# Designing a minibinder for a Lactococcus DUF5659 domain-containing protein

Target sequence: MENLKDKMYFCYSNKQKDFLNQKGIASLFSARHAKTNKLFYVFYQSEELGQALTEFTEKKAEFFKNN

Starting binder, 89 residues: QITIRFTVRTRDPVEVAIRLLVRIIRLFIRLVRRLRGEEEEEEEEEFDNLYVVMEDDNTLIVTPPEGGITLTIILTVTGNTVTITLTIN

Co-folded model of the target and the binder:
């Protein structure tokens, strides 16, 4: 049995969402969290997404080293 | 309560199920807007005013703006069989 939660990535960062969009990865939908009222973007947790998230983390770490 | 069950022939039945979930949410919002007598909005961010929370690993609760009605979606995938249960409260 596959869990719905395991296949949806909840992104609360506009910067990360923009990066993913630049990579050609579109969100499935956006919404607001019922308790926090924060806007988030839901992505399908594909292998492509996993690779893009890893790249984002590496570029963020590289940015901090250079600044 | 409506239960939809079907079998898909694909490597990724969960992706198919989630894409159908998105379509169901879109239909729900359109229905709510029609019931409230609202004219079509020009907002391009489809779900920005939509409230969503996961009640558990397989359950999504969708609440339109201003509340009053909720959609509960239970989605399970076993092998290639997708089961979607919809409850409107």
């Amino acid at each position: 049995m596959e869990n719905l939660k395991d296949k949806m990535y909840f992104c609360y960062s506009n910067k990360q969402k923009d990066f993913l969009n630049q990579k050609g990865i579109a969100s499935l939908f956006s919404a607001r969290h019922a308790k926090t009222n924060k806007l988030f973007y839901v992505f399908y947790q594909s292998e492509e997404l996993g690779q893009a998230l890893t790249e984002f983390t590496e570029k963020k770490a590289e940015f901090f080293k250079n600044n | 309560q409506i239960t939809i069950r079907f079998t898909v022939r694909t490597r990724d039945p969960v992706e198919v199920a989630i894409r159908l979930l998105v379509r169901i949410i879109r239909l729900f919002i359109r229905l709510v807007r029609r019931l409230r007598g609202e004219e079509e909005e020009e907002e391009e961010e489809e779900f920005d005013n939509l409230y969503v929370v996961m009640e558990d690993d397989n359950t999504l609760i969708v609440t339109p703006p201003e509340g009053g009605i909720t959609l509960t979606i239970i989605l399970t995938v076993t092998g290639n069989t997708v089961t979607i249960t919809l409850t409107i409260n």

The site has a hydrophobic patch, where the binder's helix 1 lies against target L4, L28, F29 and Y44. Beside it, binder residues 50 and 52 pair backbone to backbone with target R32 and A34, while binder D57 pairs with target L4 and K5.

All structures and outcomes here are computed, not measured. Each mutant is made from, and compared with, the best design so far, called the incumbent. Changes always refer to the binder.

## The hydrophobic patch and strand 2

Problem: What is the expected binding outcome of I18L+L50Y?

Solution: Probably unchanged binding, so the starting design stays. In helix 1, L18 keeps isoleucine's contacts with target L4, K7 and Y44 and adds M8 and L28. Loop residue 50 keeps its backbone bond to target R32. Weaker contact between strand 2 and target A34 and F40 may offset the gain.

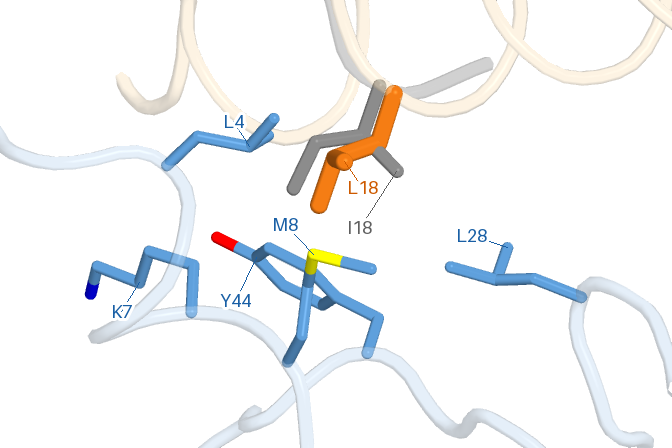
I18L beside target L4, K7, M8, L28 and Y44, with the old side chain gray, the new one orange and target residues blue. The close-ups each come from a single predicted structure, whose polar contacts are dashed; only those that persist from model to model count as bonds in the text.

Problem: Would I18L+F47E+D48R+L75I likely compromise the binder's hold?

Solution: Unlikely; the hold probably tightens, and this becomes the incumbent. L18 again reaches further across the patch. In helix 2, R48 trades aspartate's hydrogen bond to target S30 for one to Y41 and lies against L39, despite the like charge of target K17 nearby. E47 and I75 retain their contacts with target F29 and L4, respectively. No single change can take the credit.

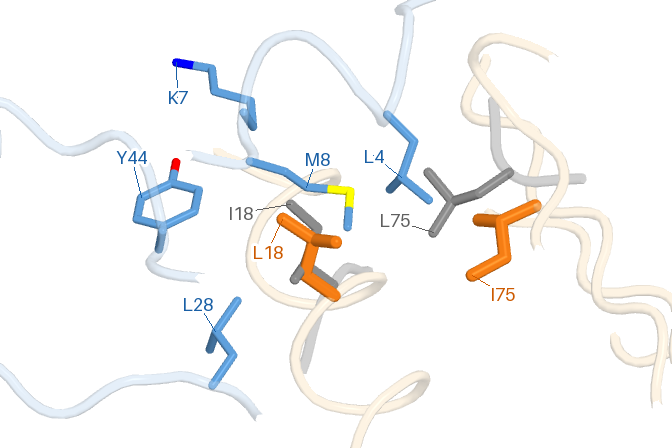
I18L+L75I with target L4, K7, M8, L28 and Y44.

Problem: Is L21R a good or bad idea for binding?

Solution: A bad idea; predicted binding drops. L21, in helix 1, only grazes target L4 and F29, yet with arginine the binder cannot be placed reliably. A charge is plausibly costly in such oily surroundings.

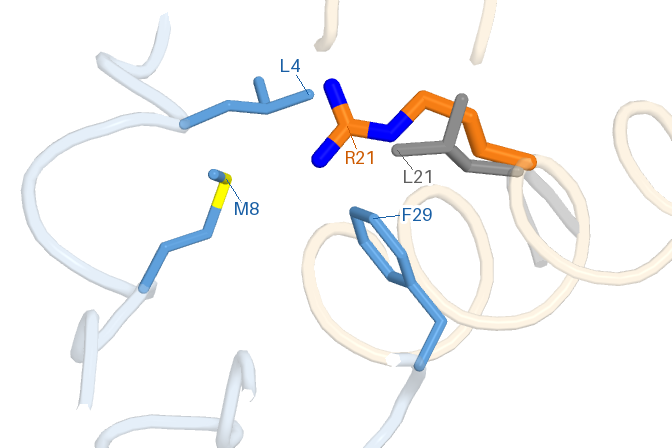
L21R near target L4, M8 and F29.

Problem: Is A17G+V52A harmful or helpful to the complex?

Solution: Roughly neutral, as predicted, and not kept. G17 gives up helix 1's slight touch on target L4 at that position. In strand 2, A52 loses valine's packing against target A31 and F40 but keeps its backbone bonds to R32 and A34, suggesting that the backbone matters more here.

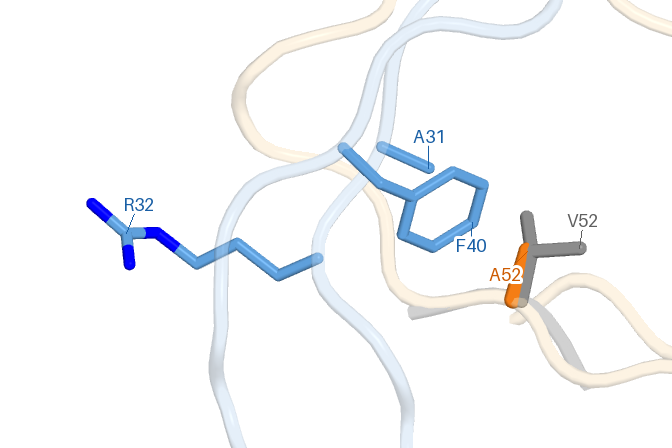
V52A with target A31, R32 and F40.

Problem: What outcome is expected from E15Q+L60F?

Solution: Probably diminished binding. Q15, in helix 1, still rests on target Y44. In strand 3, L60 skims target L4 and F29, whereas F60 presses on M8. Binder I25 and V52 lose contacts, so the larger ring may disturb the fit.

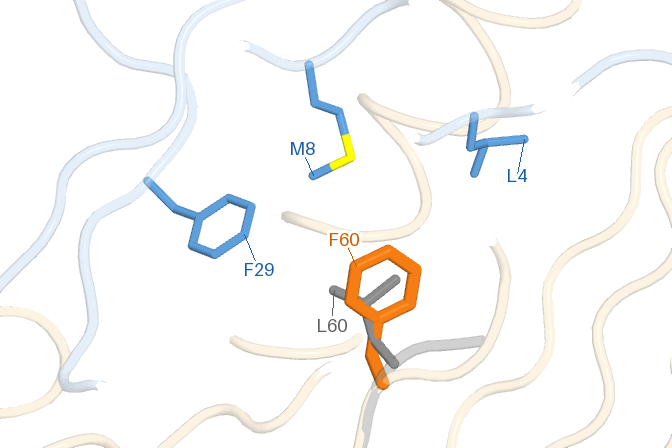
L60F among target L4, M8 and F29.

## Around target S30 and A31

Problem: Would R48K likely loosen the hold?

Solution: Unlikely; it probably stays the same, and R48 remains. Lysine still lies against target L39 but loses the hydrogen bonds to R32 and Y41, along with the close approach to K17. Those bonds may be dispensable, or reduced repulsion may compensate.

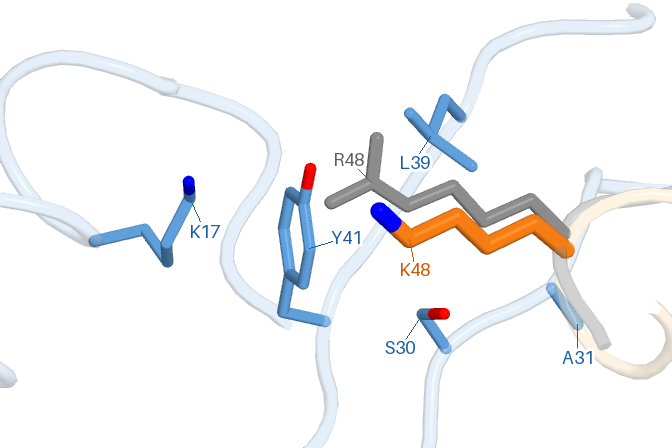
R48K with target K17, S30, A31, L39 and Y41.

Problem: L50Y+V53E: good idea or bad?

Solution: Good; predicted affinity rises, and both changes carry forward. Y50 keeps the backbone bond to target R32, while adding packing on A31 and a hydrogen bond to the S30 backbone. E53, like valine, contacts target A34. L50Y made no such contacts alongside I18L earlier, so its effect may depend on context.

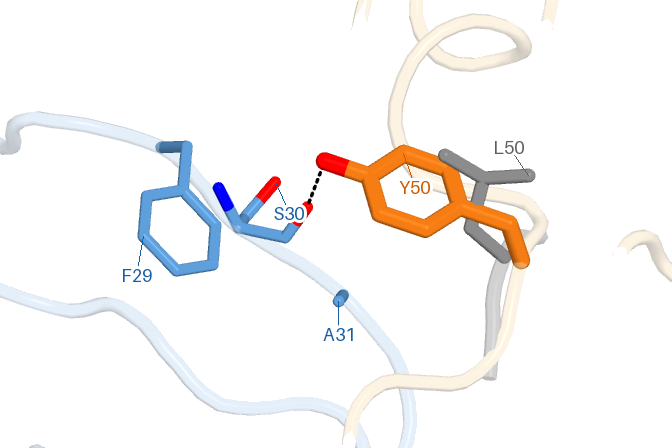
L50Y beside target F29, S30 and A31.

## The periphery

Problem: Does T87I harm or help the complex?

Solution: It is predicted to help, and joins the incumbent. Neither residue at this strand 5 position has lasting contact with the target. Elsewhere, binder I25 and E47 engage target F29, while Y50 loses its new contacts. Isoleucine favors strands and may steady the fold, but the contacts do not settle the cause.

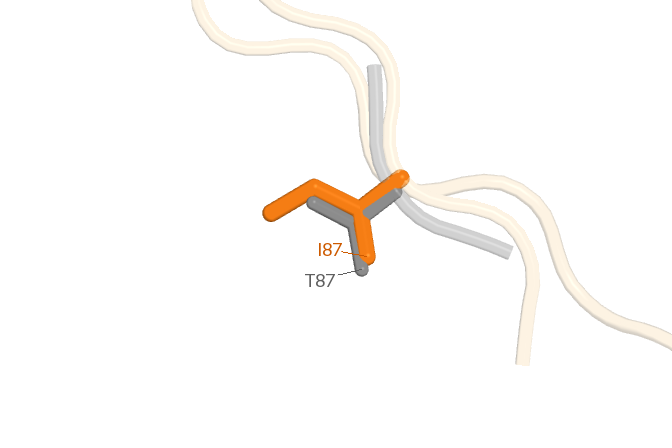
T87I, with no target residue close enough to draw.

Problem: What is the expected outcome of I24S+I29V?

Solution: Probably improved binding, making a new incumbent. Both helix 1 positions stay clear of the target, so any effect is presumably indirect. Binder N49 gains a hydrogen bond to target R32 and V52 packs against F40, while binder D12 and E15 let go of target Y44.

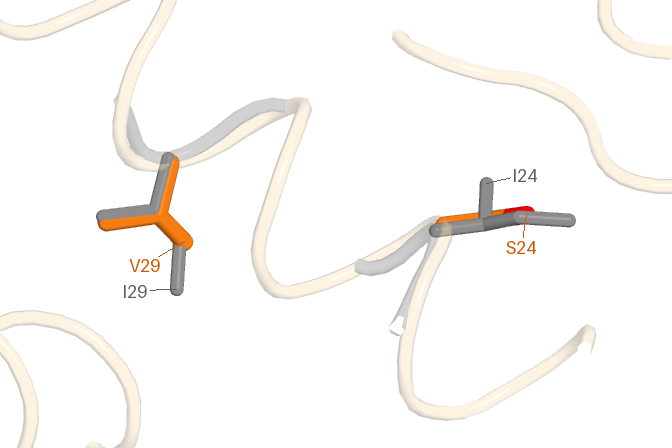
I24S+I29V, with no target residue in range.

Problem: Would R11E+I74T likely compromise the hold?

Solution: Yes, probably severely. Neither position 11, in a loop, nor 74, in strand 4, engages the target before or after. Binder D12 and E15 return to target Y44, while V52 leaves F40 and D57 loses a hydrogen bond to N3. These shifts hardly explain so large a drop.

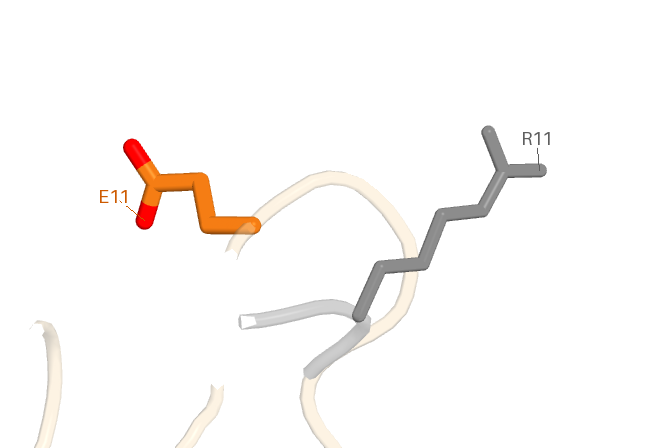
R11E, with the old binder laid onto the new pose and no target residue nearby.

## Helix 1 and the approach to strand 2

Problem: Is L18F+I25L+Y50E+E53D a good or bad idea?

Solution: Bad; predicted binding falls steeply, and no reliable pose emerges. In the incumbent, L18 fits against target M8, L28 and Y44, I25 meets F29, Y50 pairs with R32, and E53 brushes A34. Phenylalanine could crowd the patch, but any of these changes might be responsible.

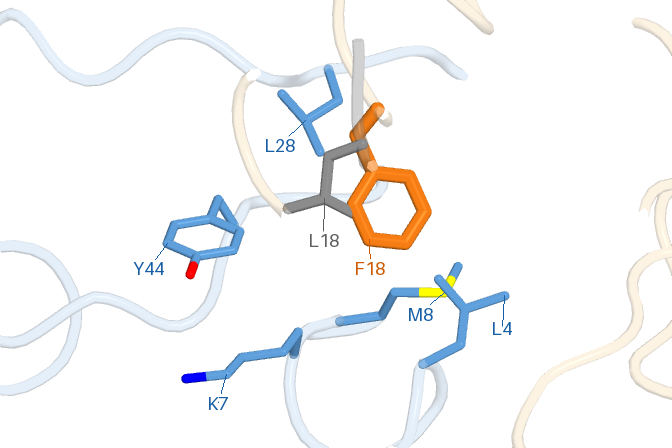
L18F with target L4, K7, M8, L28 and Y44.

Problem: Is L21I+R48K+Y51R+L60A harmful or helpful?

Solution: Harmful, by prediction. In strand 2, Y51 lies against target R32, A34 and N37 and hydrogen-bonds to N37; arginine keeps only A34 and brings positive charge toward R32. Packing also thins at binder positions 21, 48 and 60. R48K alone was neutral earlier, so the other changes are likelier causes.

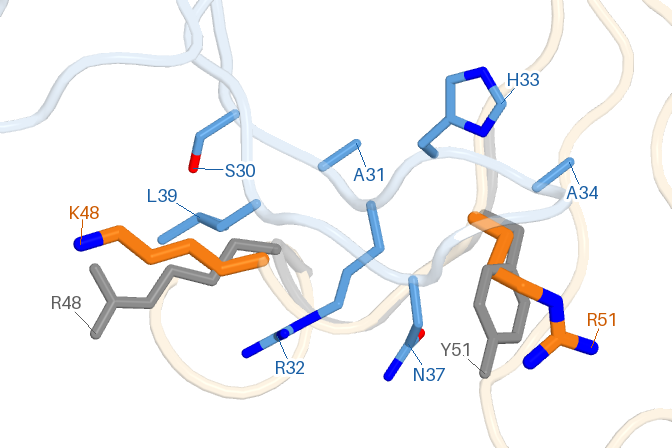
Y51R+R48K with target S30 to A34, N37 and L39.

Problem: What should be expected of R48E+N49L?

Solution: Probably weaker binding. In helix 2, E48 keeps contact with target S30 but loses L39. Leucine's side chain cannot replace the hydrogen bond from N49 to target R32. Either loss could matter.

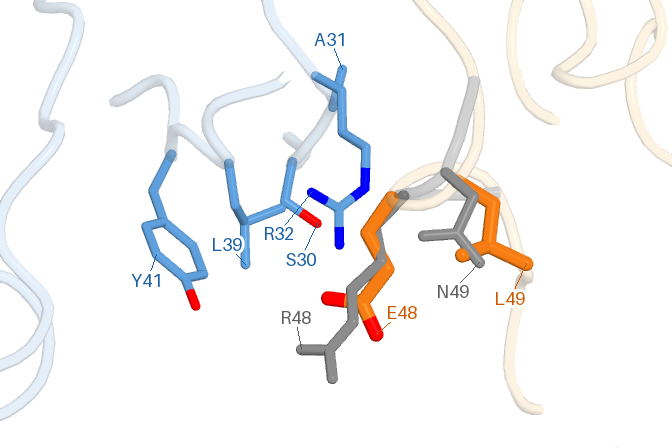
R48E+N49L near target S30, A31, R32, L39 and Y41.

## Outlying strands and loops

Problem: Would T3I+E39P likely weaken the hold?

Solution: Unlikely; it probably stays level, and the incumbent stands. Neither the strand 1 position nor the loop position engages the target. Binder R48 slips off target L39 at little apparent cost.

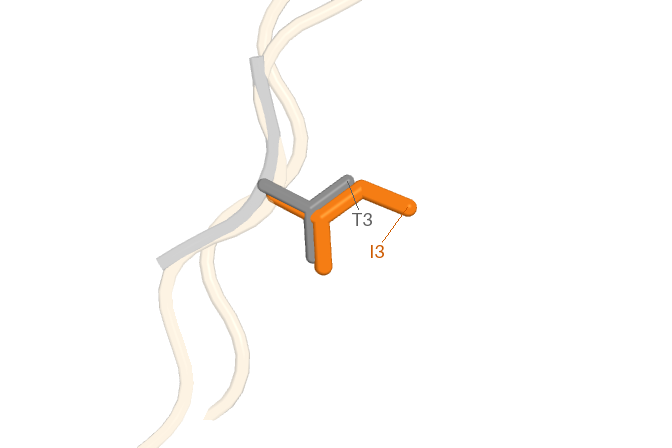
T3I, with no target residue close enough to show.

Problem: I2L+R11E: good or bad for binding?

Solution: Bad; predicted affinity drops sharply. Position 2, in strand 1, is off the interface, as is 11. Binder D12 and E15 again meet target Y44, while D57 loses its backbone bond to L4. Suspicion falls on the recurring R11E.

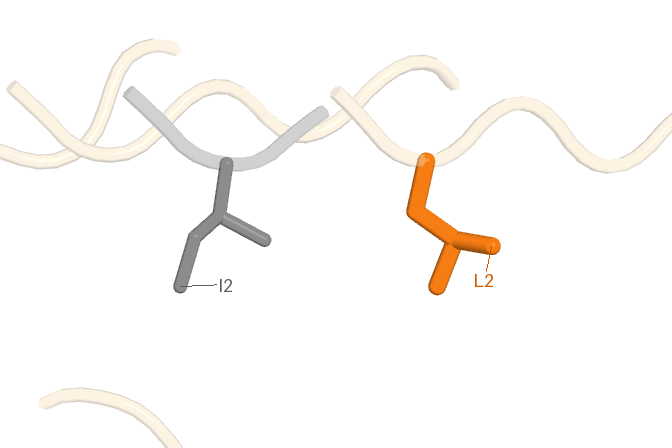
I2L, with the old binder laid onto the new pose and no target residue in range.

Problem: Is R11E+R36L harmful or helpful?

Solution: Very harmful, as modelled. Position 36, in helix 1, also makes no lasting target contact. Binder N49, V52 and D57 lose interactions with target R32, F40 and L4, respectively. R11E is never tested alone, but its repeated presence implicates the charge reversal, perhaps through the binder's fold or longer-range electrostatics.

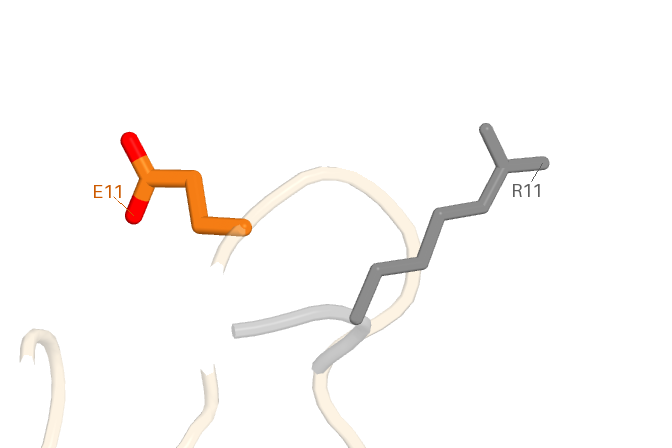
R11E, with the old binder overlaid on the new pose and no target residue drawn.

## The backbone pairings and their flanks

Problem: What is the expected outcome of R48D+Y51P?

Solution: Probably much weaker binding. D48 loses touch with target S30 and L39. P51 loses target N37 and only skims R32 and A34. Proline suits strands poorly and may distort this edge.

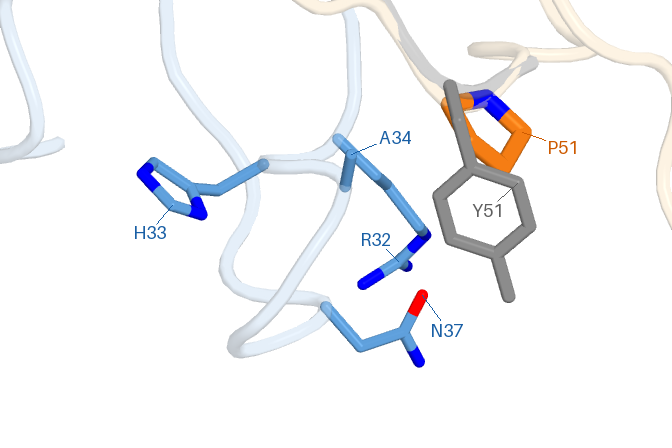
Y51P beside target R32, H33, A34 and N37.

Problem: Would I25V+Y50R+D57P+V77A likely compromise the hold?

Solution: Yes, probably greatly. The shorter V25 no longer reaches target F29. In its loop, P57 keeps backbone pairing with target L4 and K5 but loses aspartate's hydrogen bond to N3 and its packing on K5. R50 gains contacts with target S30 and A31, and A77 with M1, apparently without compensating. The blame cannot be apportioned.

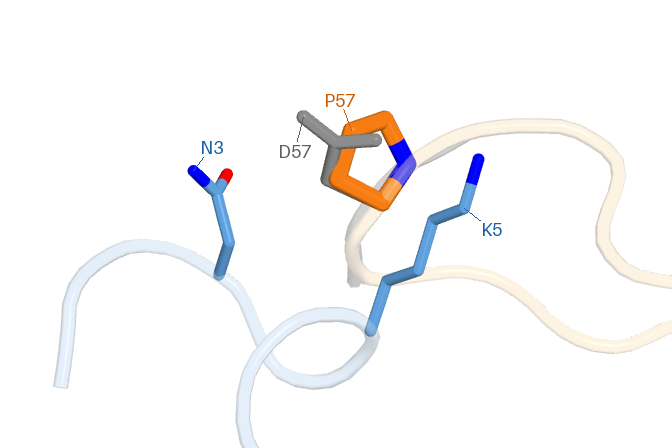
D57P with target N3 and K5.

Problem: Is R48A+V77Q a good or bad idea?

Solution: Neither; predicted binding holds steady, and the incumbent stays. A48 merely grazes target S30 and L39, where arginine packs, and position 77 in strand 4 still only brushes target M1. A long side chain at 48 appears unnecessary.

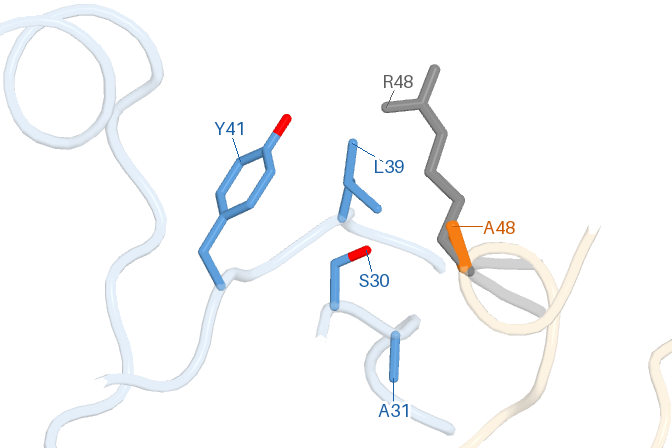
R48A with target S30, A31, L39 and Y41.

## What this target wants

The best design carries I18L+I24S+I29V+F47E+D48R+L50Y+V53E+L75I+T87I. It is predicted to bind far better than the start, with a confidently modelled interface.

Final sequence: QITIRFTVRTRDPVEVALRLLVRSIRLFVRLVRRLRGEEEEEEEEEERNYYVEMEDDNTLIVTPPEGGITLTIIITVTGNTVTITLIIN

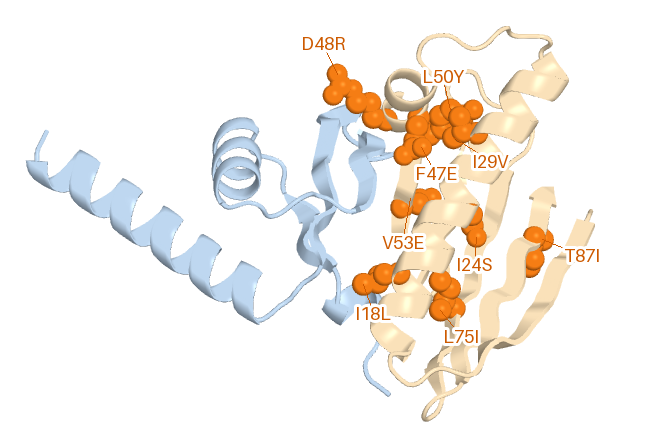
The final complex, with the target pale blue, the binder pale orange and changed side chains as orange spheres.

The predictions favor aliphatic side chains over the target's hydrophobic patch: binder V14 on K7 and Y44, L18 on M8, L28 and Y44, V22 on L28, I25 on F29, and I75 on L4. Binder M54 covers target M8 and F10. Leucine appears to suit the binder's fringe positions 21 and 60.

They also favor intact backbone pairing, from binder 50 and 52 to target R32 and from binder 57 to target L4 and K5. Around these, the binder has polar partners for the target: N49 for R32, Y51 for N37, D57 for N3, and N58 for the L4 backbone. Binder position 48 tolerates arginine, lysine or alanine, and 52 tolerates alanine.

The predictions argue against arginine at binder 21 and glutamate at 11. Less certainly, since these changes come with others, they disfavor acids at 48, proline at 51 or 57, and phenylalanine at 18 or 60. Positions away from the target deserve attention too, as the predicted gain from T87I shows.